# Reading the Arg28 Face of a Biotin Attachment Protein

A tryptophan on a strand is the landmark of this site: a broad, greasy ring that gives a binder something flat to cover. Beside it runs a loop with a phenylalanine, a proline, an arginine and a histidine, and acidic residues lie close by. A binder here has to satisfy both oil and charge.

The target is the biotin attachment protein from Micrococcaceae, perhaps one domain of a longer protein. Proteins of this family typically carry biotin on a lysine.

Target sequence: MSEILFPVLSEKNLEAGGTVATWFAPGRHRSGQDELIAELAVDKVDMEITAPEARTLTHLVEEGAIVKQQTVIATIG

The binder is an antibody Fv, with a heavy chain (HC) and a light chain (LC). Residues are numbered sequentially along each chain.

Starting design, HC then LC: VH: EVKLVESGGGLVKPGGSLKLSCAASGFTFSSHSMSWVRQSPEKRLEWVAEVWKKGNYDYYPDTVTGRFTISRDNAKNILYLEMSSLRSEDTAMYYCTRPGNKPGSEGAMEYWGQGTLVTVSA VL: DILLTQSPASLSASVGETVTITCRASENINNKLAWYQQKQGKSPQLLVYNANTLAEGVPSRFSGSGSDTQFSLKINTLQPEDFGTYYCQHSKESPLTFGGGTKLEIK

The structures and binding effects described here are all computed, not measured, and whether any of these designs really binds is unknown.

The landmark is the target's Trp23, and its neighbors are Phe24, Pro26, Arg28 and His29. In the starting model, HC Trp52 and HC Tyr57, both in the second heavy-chain loop (CDR-H2), cover much of this stretch. HC Glu50 pairs with the target's Arg28, and HC Lys53 with its Glu63. The third heavy-chain loop (CDR-H3) reaches the target's His59 to Glu62, while the third light-chain loop (CDR-L3) lies near Arg28.

Each design below is compared with the best design so far.

## HC Lys54 to Phe

HC Lys54 sits in CDR-H2, next to the lysine that pairs with Glu63. Its own contact is slight, a brush against the target's Thr22 and Trp23. The edit swaps a charged, flexible chain for a flat aromatic ring.

This design shows a predicted gain, and the edit is carried forward. HC Phe54 now rests firmly against the target's Thr22 and Phe24. A likely reason is that an aromatic ring suits this greasy patch better than a charged chain does.

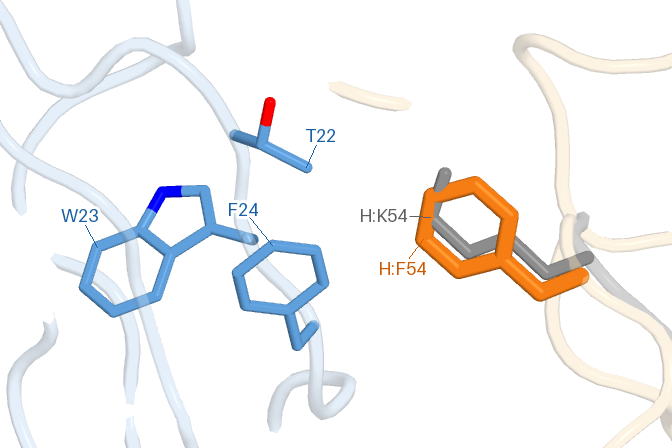
HC Lys54 to Phe, with the old side chain in gray, the new one in orange and the target's Thr22, Trp23 and Phe24 in blue. In every panel, a dashed line is a polar contact in that particular model; the text follows the consensus of the predictions, so the two can differ.

## HC Glu106 to Lys, HC Gly107 to His, LC Ser94 to Gly

Two of these edits fall in CDR-H3 and one in CDR-L3. HC Glu106 hydrogen-bonds to the target's His59, HC Gly107 only grazes Arg28, and LC Ser94 has no lasting contact with the target.

The result is a large predicted loss, so the best design so far stands. The model finds no placement it can trust, which leaves no new contacts to read. Reversing the charge at HC 106, close to the target's positive Arg28, may contribute, but the three edits cannot be separated.

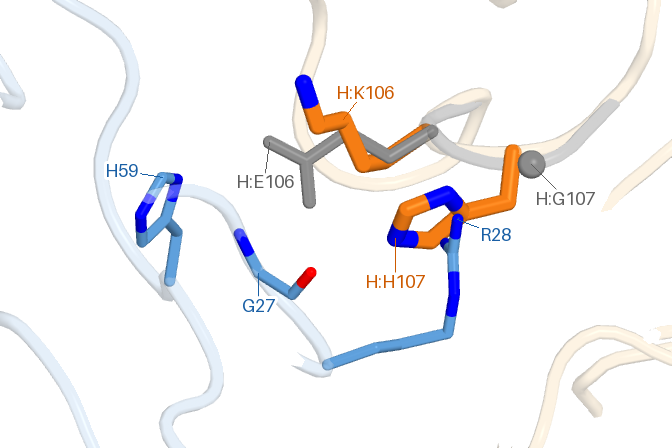
HC Glu106 to Lys and HC Gly107 to His, laid onto the earlier design's pose, with the target's Gly27, Arg28 and His59.

## HC Pro103 to Val, HC Glu106 to Gln, LC Ser91 to Val

HC Pro103, in CDR-H3, covers a run of target residues from His59 through Glu62. HC Glu106 again starts with its hydrogen bond to His59, and LC Ser91 lightly touches Arg28. Glutamine keeps roughly the size of glutamate but drops its charge.

Together the edits bring a predicted loss and are not kept. HC Val103 holds only Leu60 and Val61, and HC Gln106 merely skims Arg28 and His59. LC Val91 is as marginal as the serine was. LC Ser94 picks up a hydrogen bond to the target's His29, evidently not enough to compensate. The thinner CDR-H3 contact fits the loss, though no single edit can be blamed.

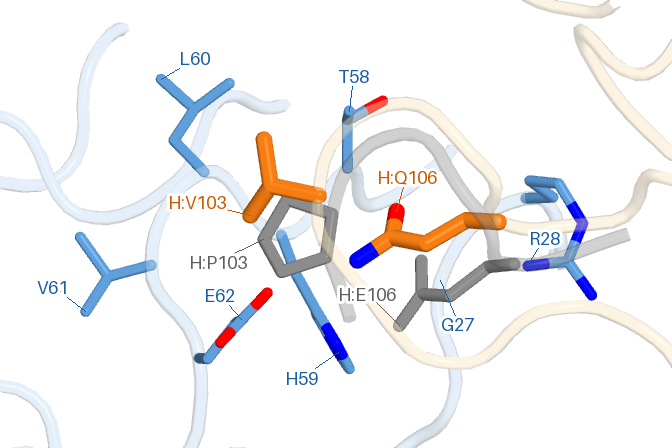
HC Pro103 to Val and HC Glu106 to Gln, with the target's Gly27, Arg28, Thr58, His59, Leu60, Val61 and Glu62.

## HC Phe54 to Glu, HC Tyr59 to Glu, LC Leu96 to Tyr

HC Phe54 lies on the target's Thr22 and Phe24. HC Tyr59, also in CDR-H2, covers Pro26 and His29 and hydrogen-bonds to His29. LC Leu96, in CDR-L3, makes a glancing contact with Arg28. Two of the three edits put a negative charge where an aromatic ring was.

A large predicted loss follows, and none of the edits carries on. The model no longer settles on a dependable pose. Giving up two rings over a largely greasy surface is a plausible cause, although the light-chain edit clouds the reading.

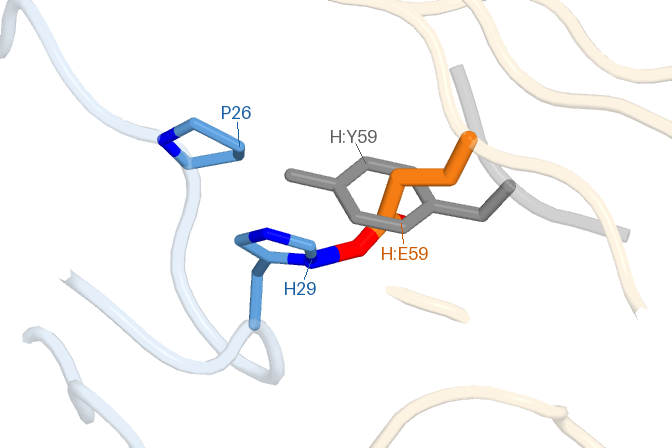
HC Tyr59 to Glu, with the target's Pro26 and His29.

## HC Glu50 to Met, HC Trp52 to Val, HC Lys53 to His

This design changes three neighbors in CDR-H2. HC Glu50 forms a salt bridge with the target's Arg28, and HC Lys53 forms one with Glu63. Between them, HC Trp52 spreads over Trp23, Phe24, Ala25 and Pro26, and its side chain hydrogen-bonds to the backbone of Phe24.

The prediction is a large loss, and the previous best remains in place. No reliable pose emerges. The edits remove a negative charge, a wide ring and a lysine all at once, so the outcome is unsurprising but says little about any one of them.

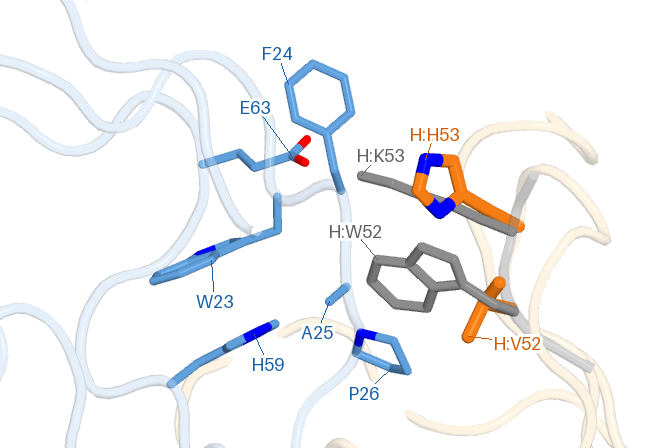
HC Trp52 to Val and HC Lys53 to His, laid onto the earlier design's pose, with the target's Trp23, Phe24, Ala25, Pro26, His59 and Glu63.

## HC Tyr59 to His

Here HC Tyr59 changes alone. It starts out packed against the target's Pro26 and His29, with a hydrogen bond to His29. Histidine is still aromatic and polar, but smaller.

Even so, the predicted loss is large, and the tyrosine stays. The model offers no placement firm enough to describe. The smaller ring may simply cover too little of Pro26 and His29.

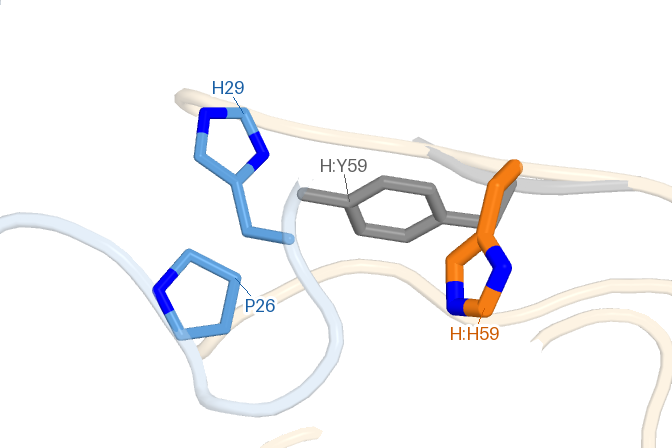
HC Tyr59 to His, laid onto the earlier design's pose, with the target's Pro26 and His29.

## LC Ser94 to Gly

LC Ser94 has no steady contact with the target. This edit appeared earlier in a group of three; now it stands alone, trimming the side chain to nothing in the middle of CDR-L3.

Alone, it gives a predicted gain and joins the best design so far. LC Gly94 itself only grazes Arg28, but its neighbor LC Glu93 gains a hydrogen bond to the target's Thr56. Glycine's small size and flexibility may let the loop sit better, an inference the contacts support only indirectly.

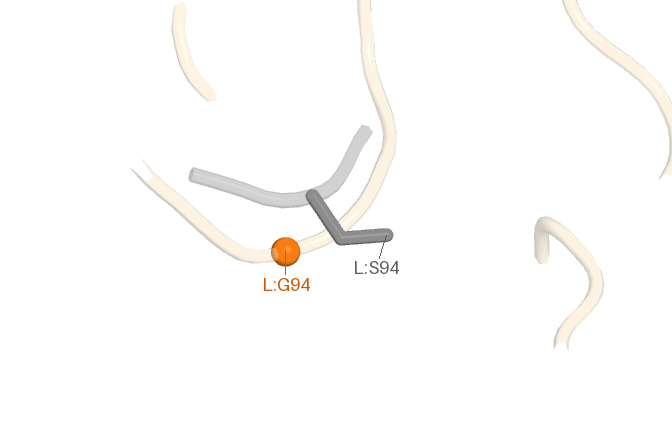
LC Ser94 to Gly, where no target residue is close enough to be drawn.

## LC Glu93 to His

LC Glu93 holds that new hydrogen bond to the target's Thr56. The edit replaces its negative charge with a ring that is neutral or partly positive.

The consequence is a large predicted loss, and the glutamate is retained. LC His93 makes only passing contact with Arg28 and Thr56, and LC Leu96 loses its packing on Arg28. Near a positive arginine, giving up a negative charge is a likely handicap.

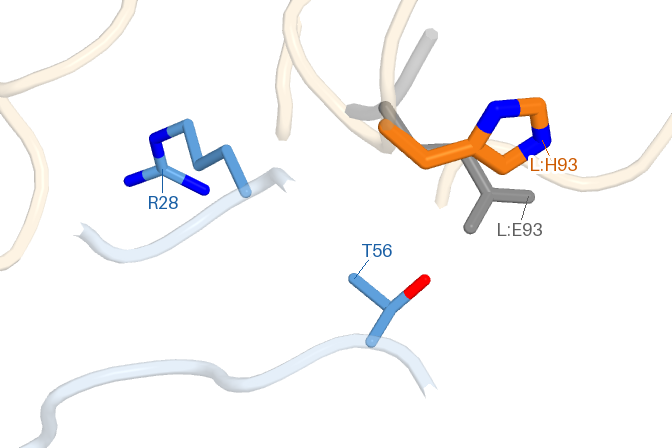
LC Glu93 to His, with the target's Arg28 and Thr56.

## HC Tyr59 to Gln

HC Tyr59 now packs on the target's Pro26 and His29. Glutamine is polar and fairly long, but it has no ring.

This is a predicted loss, and the edit is dropped. HC Gln59 lightly meets Arg28 instead. HC Tyr57 gains packing on His29, but HC Glu50 loses both its packing and its hydrogen bond there, and HC Glu106 no longer packs on His59. Polarity without an aromatic face seems a poor substitute.

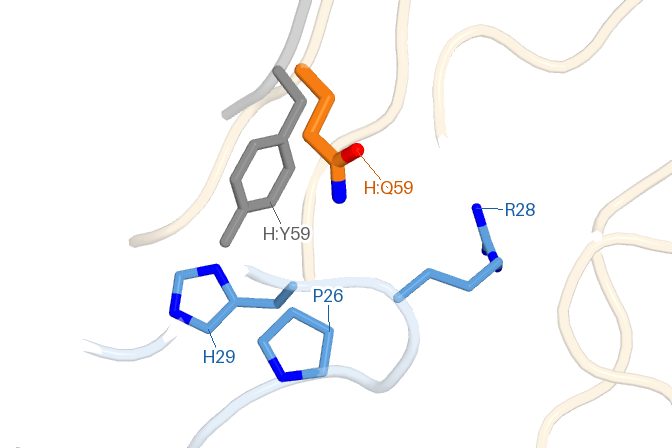
HC Tyr59 to Gln, with the target's Pro26, Arg28 and His29.

## HC Glu50 to Leu

In the best design so far, HC Glu50 does double duty: a salt bridge with the target's Arg28, and both packing and a hydrogen bond at His29. Leucine is similar in bulk but has neither charge nor hydrogen-bonding ability in its side chain.

The design suffers a large predicted loss, so HC Glu50 stays. The pose is too uncertain to yield new contacts. Leaving Arg28 without its acidic partner is the probable reason.

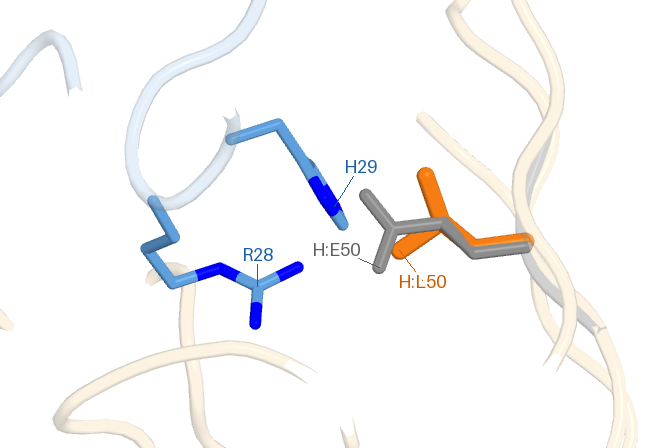
HC Glu50 to Leu, laid onto the earlier design's pose, with the target's Arg28 and His29.

## HC Lys53 to Arg

HC Lys53 forms a salt bridge with the target's Glu63. Arginine keeps the positive charge on a bulkier head.

The outcome is a predicted loss, and the lysine remains. HC Arg53 still forms the salt bridge with Glu63, so that contact does not explain the result. The one other recorded change is that HC Glu106 stops packing on His59. The bulkier group may fit less well, but the evidence is thin.

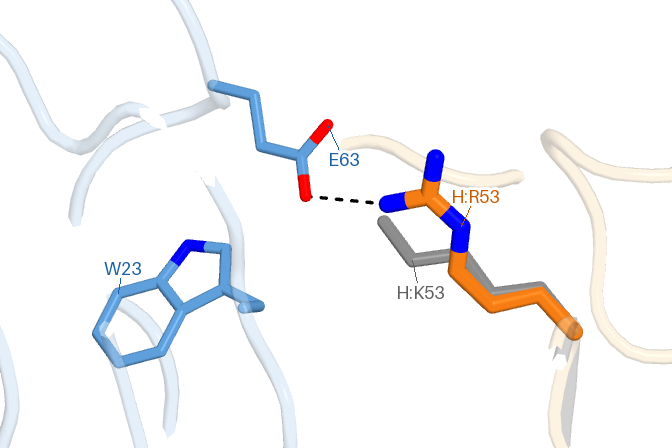
HC Lys53 to Arg, with the target's Trp23 and Glu63.

## HC Pro99 to Leu, HC Asn101 to Gly, LC Lys92 to Gly

HC Pro99 and HC Asn101, both in CDR-H3, have no steady contact with the target. LC Lys92, in CDR-L3, brushes Arg28, placing one positive residue beside another.

This combination brings a large predicted gain, and all three edits carry forward. HC Leu99 still has no steady contact, and HC Gly101 just reaches Glu62. On the light chain, the backbones of LC Gly92 and LC Gly94 now hydrogen-bond to Arg28. LC Glu93 packs on Arg28 and Thr56, though its hydrogen bond to Thr56 is gone. Removing a positive charge beside Arg28 probably helps, but the share owed to each edit is unknown.

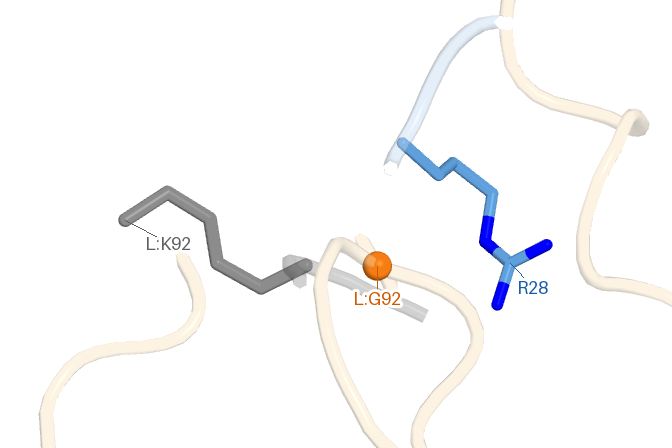
LC Lys92 to Gly, with the target's Arg28.

## HC Phe54 to Met, HC Glu106 to Tyr, LC Leu96 to Val

HC Phe54 packs on the target's Thr22 and Phe24. HC Glu106 both packs on and hydrogen-bonds to His59, and LC Leu96 packs on Arg28. The edits exchange a ring for a flexible chain, an acid for a ring, and leucine for something shorter.

A large predicted loss keeps all three out. HC Met54 holds Phe24 but not Thr22, and LC Val96 barely reaches Arg28. HC Tyr106 keeps both kinds of contact with His59. These modest changes do not fully account for so large a drop, and the group hides which edit matters most.

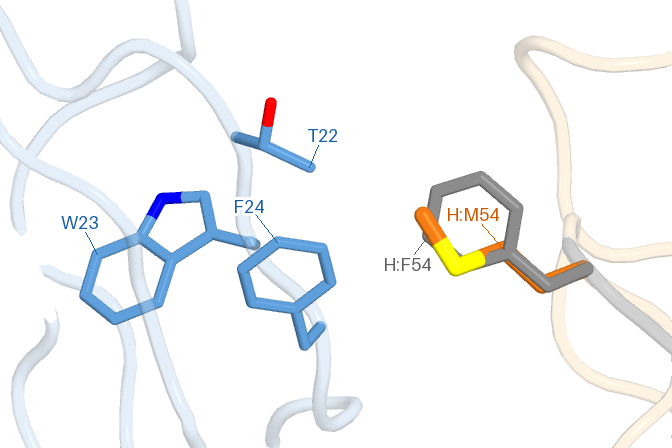
HC Phe54 to Met, with the target's Thr22, Trp23 and Phe24.

## HC Tyr59 to Leu

HC Tyr59 still covers the target's Pro26 and His29. Leucine tests a greasy side chain with no ring and no hydroxyl.

The model returns a predicted loss, and the tyrosine is kept. HC Leu59 packs on His29 but lets go of Pro26. HC Tyr57 gains Ala25, while HC Glu106 loses its packing and hydrogen bond at His59, and the backbone-to-backbone hydrogen bond between LC Gly94 and Arg28 disappears. Greasiness alone does not appear to replace tyrosine's larger, partly polar ring.

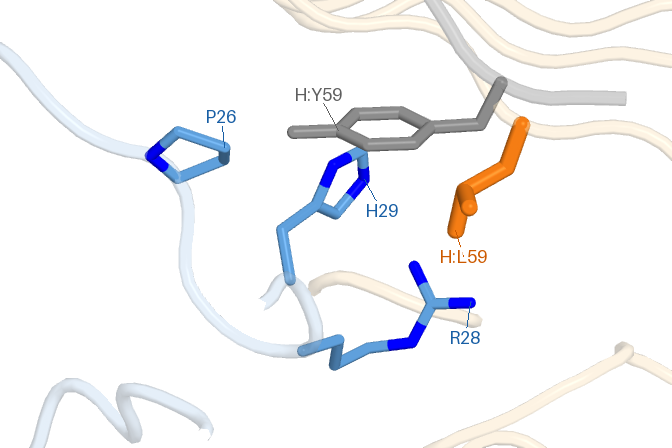
HC Tyr59 to Leu, with the target's Pro26, Arg28 and His29.

## HC Trp52 to Pro

HC Trp52 spans the target's Trp23, Phe24, Ala25 and Pro26 and hydrogen-bonds to the backbone of Phe24. Proline is compact and cannot offer that side-chain hydrogen bond.

The cost is a large predicted loss, and the tryptophan holds its place. HC Pro52 touches Pro26 alone. HC Glu106 no longer packs on His59, and the backbone pairing of LC Gly94 with Arg28 is lost. A small ring probably cannot cover what the wide one did.

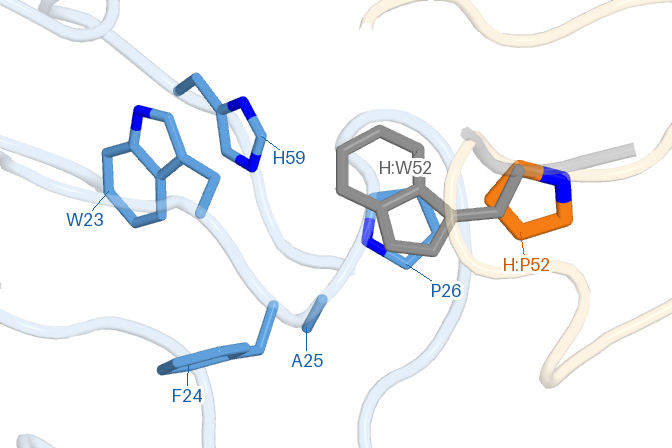
HC Trp52 to Pro, with the target's Trp23, Phe24, Ala25, Pro26 and His59.

## HC Pro103 to Ser, LC Ser91 to Gly, LC Gly92 to Ser

HC Pro103 packs along the target's His59, Leu60, Val61 and Glu62. LC Ser91 grazes Arg28, and the backbone of LC Gly92 hydrogen-bonds to it.

These edits together give a large predicted loss, and the best design so far is unchanged. HC Ser103 keeps only His59, while LC Gly91 and LC Ser92 both make faint contact with Arg28. LC Glu93 and LC Gly94 also loosen their hold there. HC Tyr57 and HC Tyr59 pick up contacts with His29, as HC Glu50 loses its hydrogen bond to it. Serine's smaller, more polar side chain may suit the Leu60 and Val61 patch poorly, but the light-chain edits share the uncertainty.

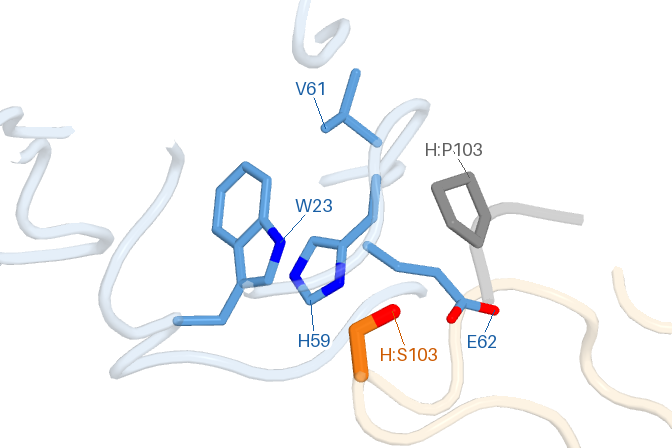
HC Pro103 to Ser, with the old binder laid onto the new pose and the target's Trp23, His59, Val61 and Glu62.

## HC Tyr57 to Val

HC Tyr57 packs on the target's Pro26 and hydrogen-bonds to Glu35. Valine is smaller and has no polar group to offer.

The prediction is a large loss, and the edit goes no further. HC Val57 has no steady contact of its own. Around it, HC Trp52 shifts from Phe24 toward His59, HC Tyr59 drops Pro26 and His29, and HC Asp58 gains a hydrogen bond to His29. Losing tyrosine's size and hydroxyl together is a reasonable explanation.

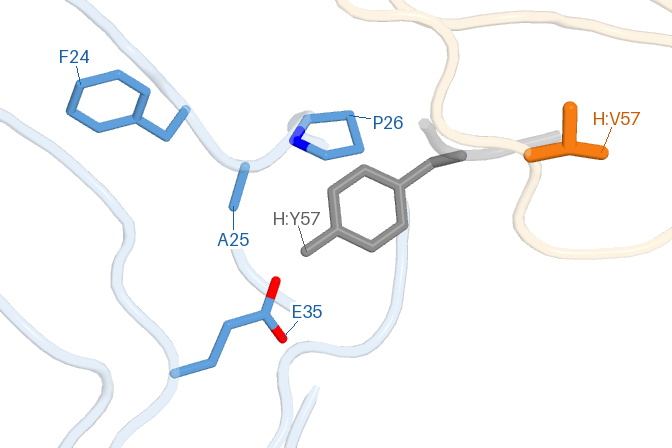
HC Tyr57 to Val, with the target's Phe24, Ala25, Pro26 and Glu35.

## HC Tyr57 to Val, HC Gly101 to Tyr, HC Pro103 to Met

The valine edit returns with two CDR-H3 edits. HC Tyr57 starts with Pro26 and Glu35, HC Gly101 barely touches Glu62, and HC Pro103 covers His59 through Glu62.

Again there is a large predicted loss, and nothing is carried forward. The model gives no pose worth interpreting. The loss of HC Tyr57 is probably enough to hurt, given the result for that edit alone; what the other two add cannot be told.

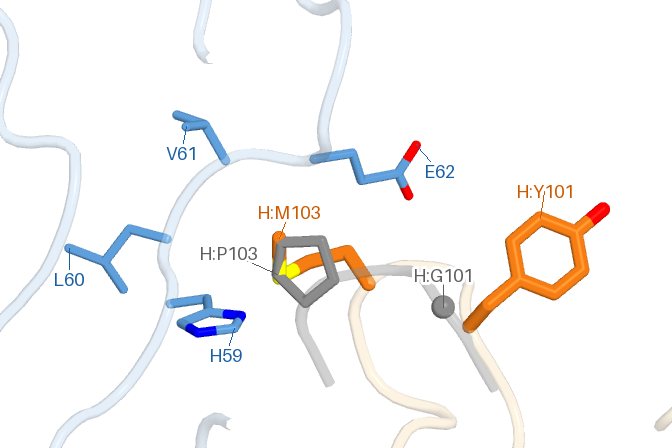
HC Pro103 to Met and HC Gly101 to Tyr, with the target's His59, Leu60, Val61 and Glu62.

## The best design overall

The best design carries HC Lys54 to Phe, HC Pro99 to Leu, HC Asn101 to Gly, LC Lys92 to Gly and LC Ser94 to Gly. Its predicted gain over the starting design is large, and its modelled interface is confident.

Best design, HC then LC: VH: EVKLVESGGGLVKPGGSLKLSCAASGFTFSSHSMSWVRQSPEKRLEWVAEVWKFGNYDYYPDTVTGRFTISRDNAKNILYLEMSSLRSEDTAMYYCTRLGGKPGSEGAMEYWGQGTLVTVSA VL: DILLTQSPASLSASVGETVTITCRASENINNKLAWYQQKQGKSPQLLVYNANTLAEGVPSRFSGSGSDTQFSLKINTLQPEDFGTYYCQHSGEGPLTFGGGTKLEIK

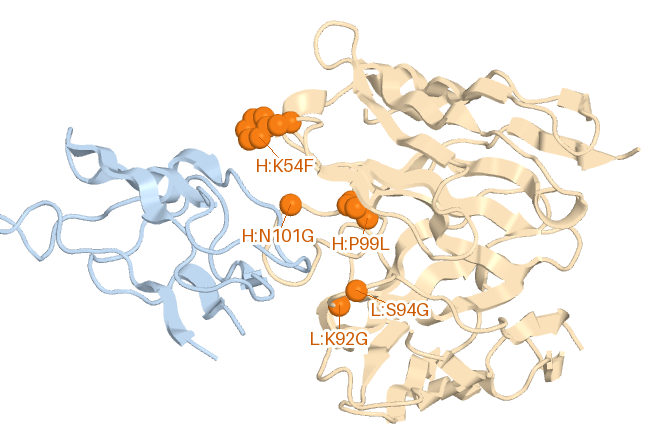
The whole final complex, with the target in pale blue, the binder in pale orange and the side chains that differ from the start as orange spheres.

## What this target wants from a binder

The predictions favor a CDR-H2 that alternates rings and charges. HC 52 wants a wide aromatic: tryptophan covers Trp23 through Pro26, and proline alone costs a great deal. HC 54 favors phenylalanine over lysine against Thr22 and Phe24; glutamate and methionine also fare badly there, but only in groups. HC 57 and HC 59 both favor tyrosine. Valine fails at 57, and histidine, glutamine and leucine all fall short at 59.

Charge matters just as much. HC 50 favors glutamate, facing Arg28 and His29, and a greasy replacement is best avoided. HC 53 favors lysine opposite Glu63, since even arginine, which keeps the salt bridge, is predicted to be worse.

In CDR-H3, proline at HC 103 and glutamate at HC 106 are the safest choices against His59 through Glu62. Every alternative there was tried alongside other edits, so that advice is tentative.

In CDR-L3, the predictions favor glutamate at LC 93 near Arg28 and Thr56, with glycine at LC 94. Glycine at LC 92 looks promising, as it removes a positive charge beside Arg28 and lets the backbone bond to it, but its benefit has not been separated from that of its companions. Leucine at LC 96 is likewise a cautious choice. Above all, the predictions favor keeping the broad rings over the Trp23 to Pro26 stretch and the acidic partners around Arg28.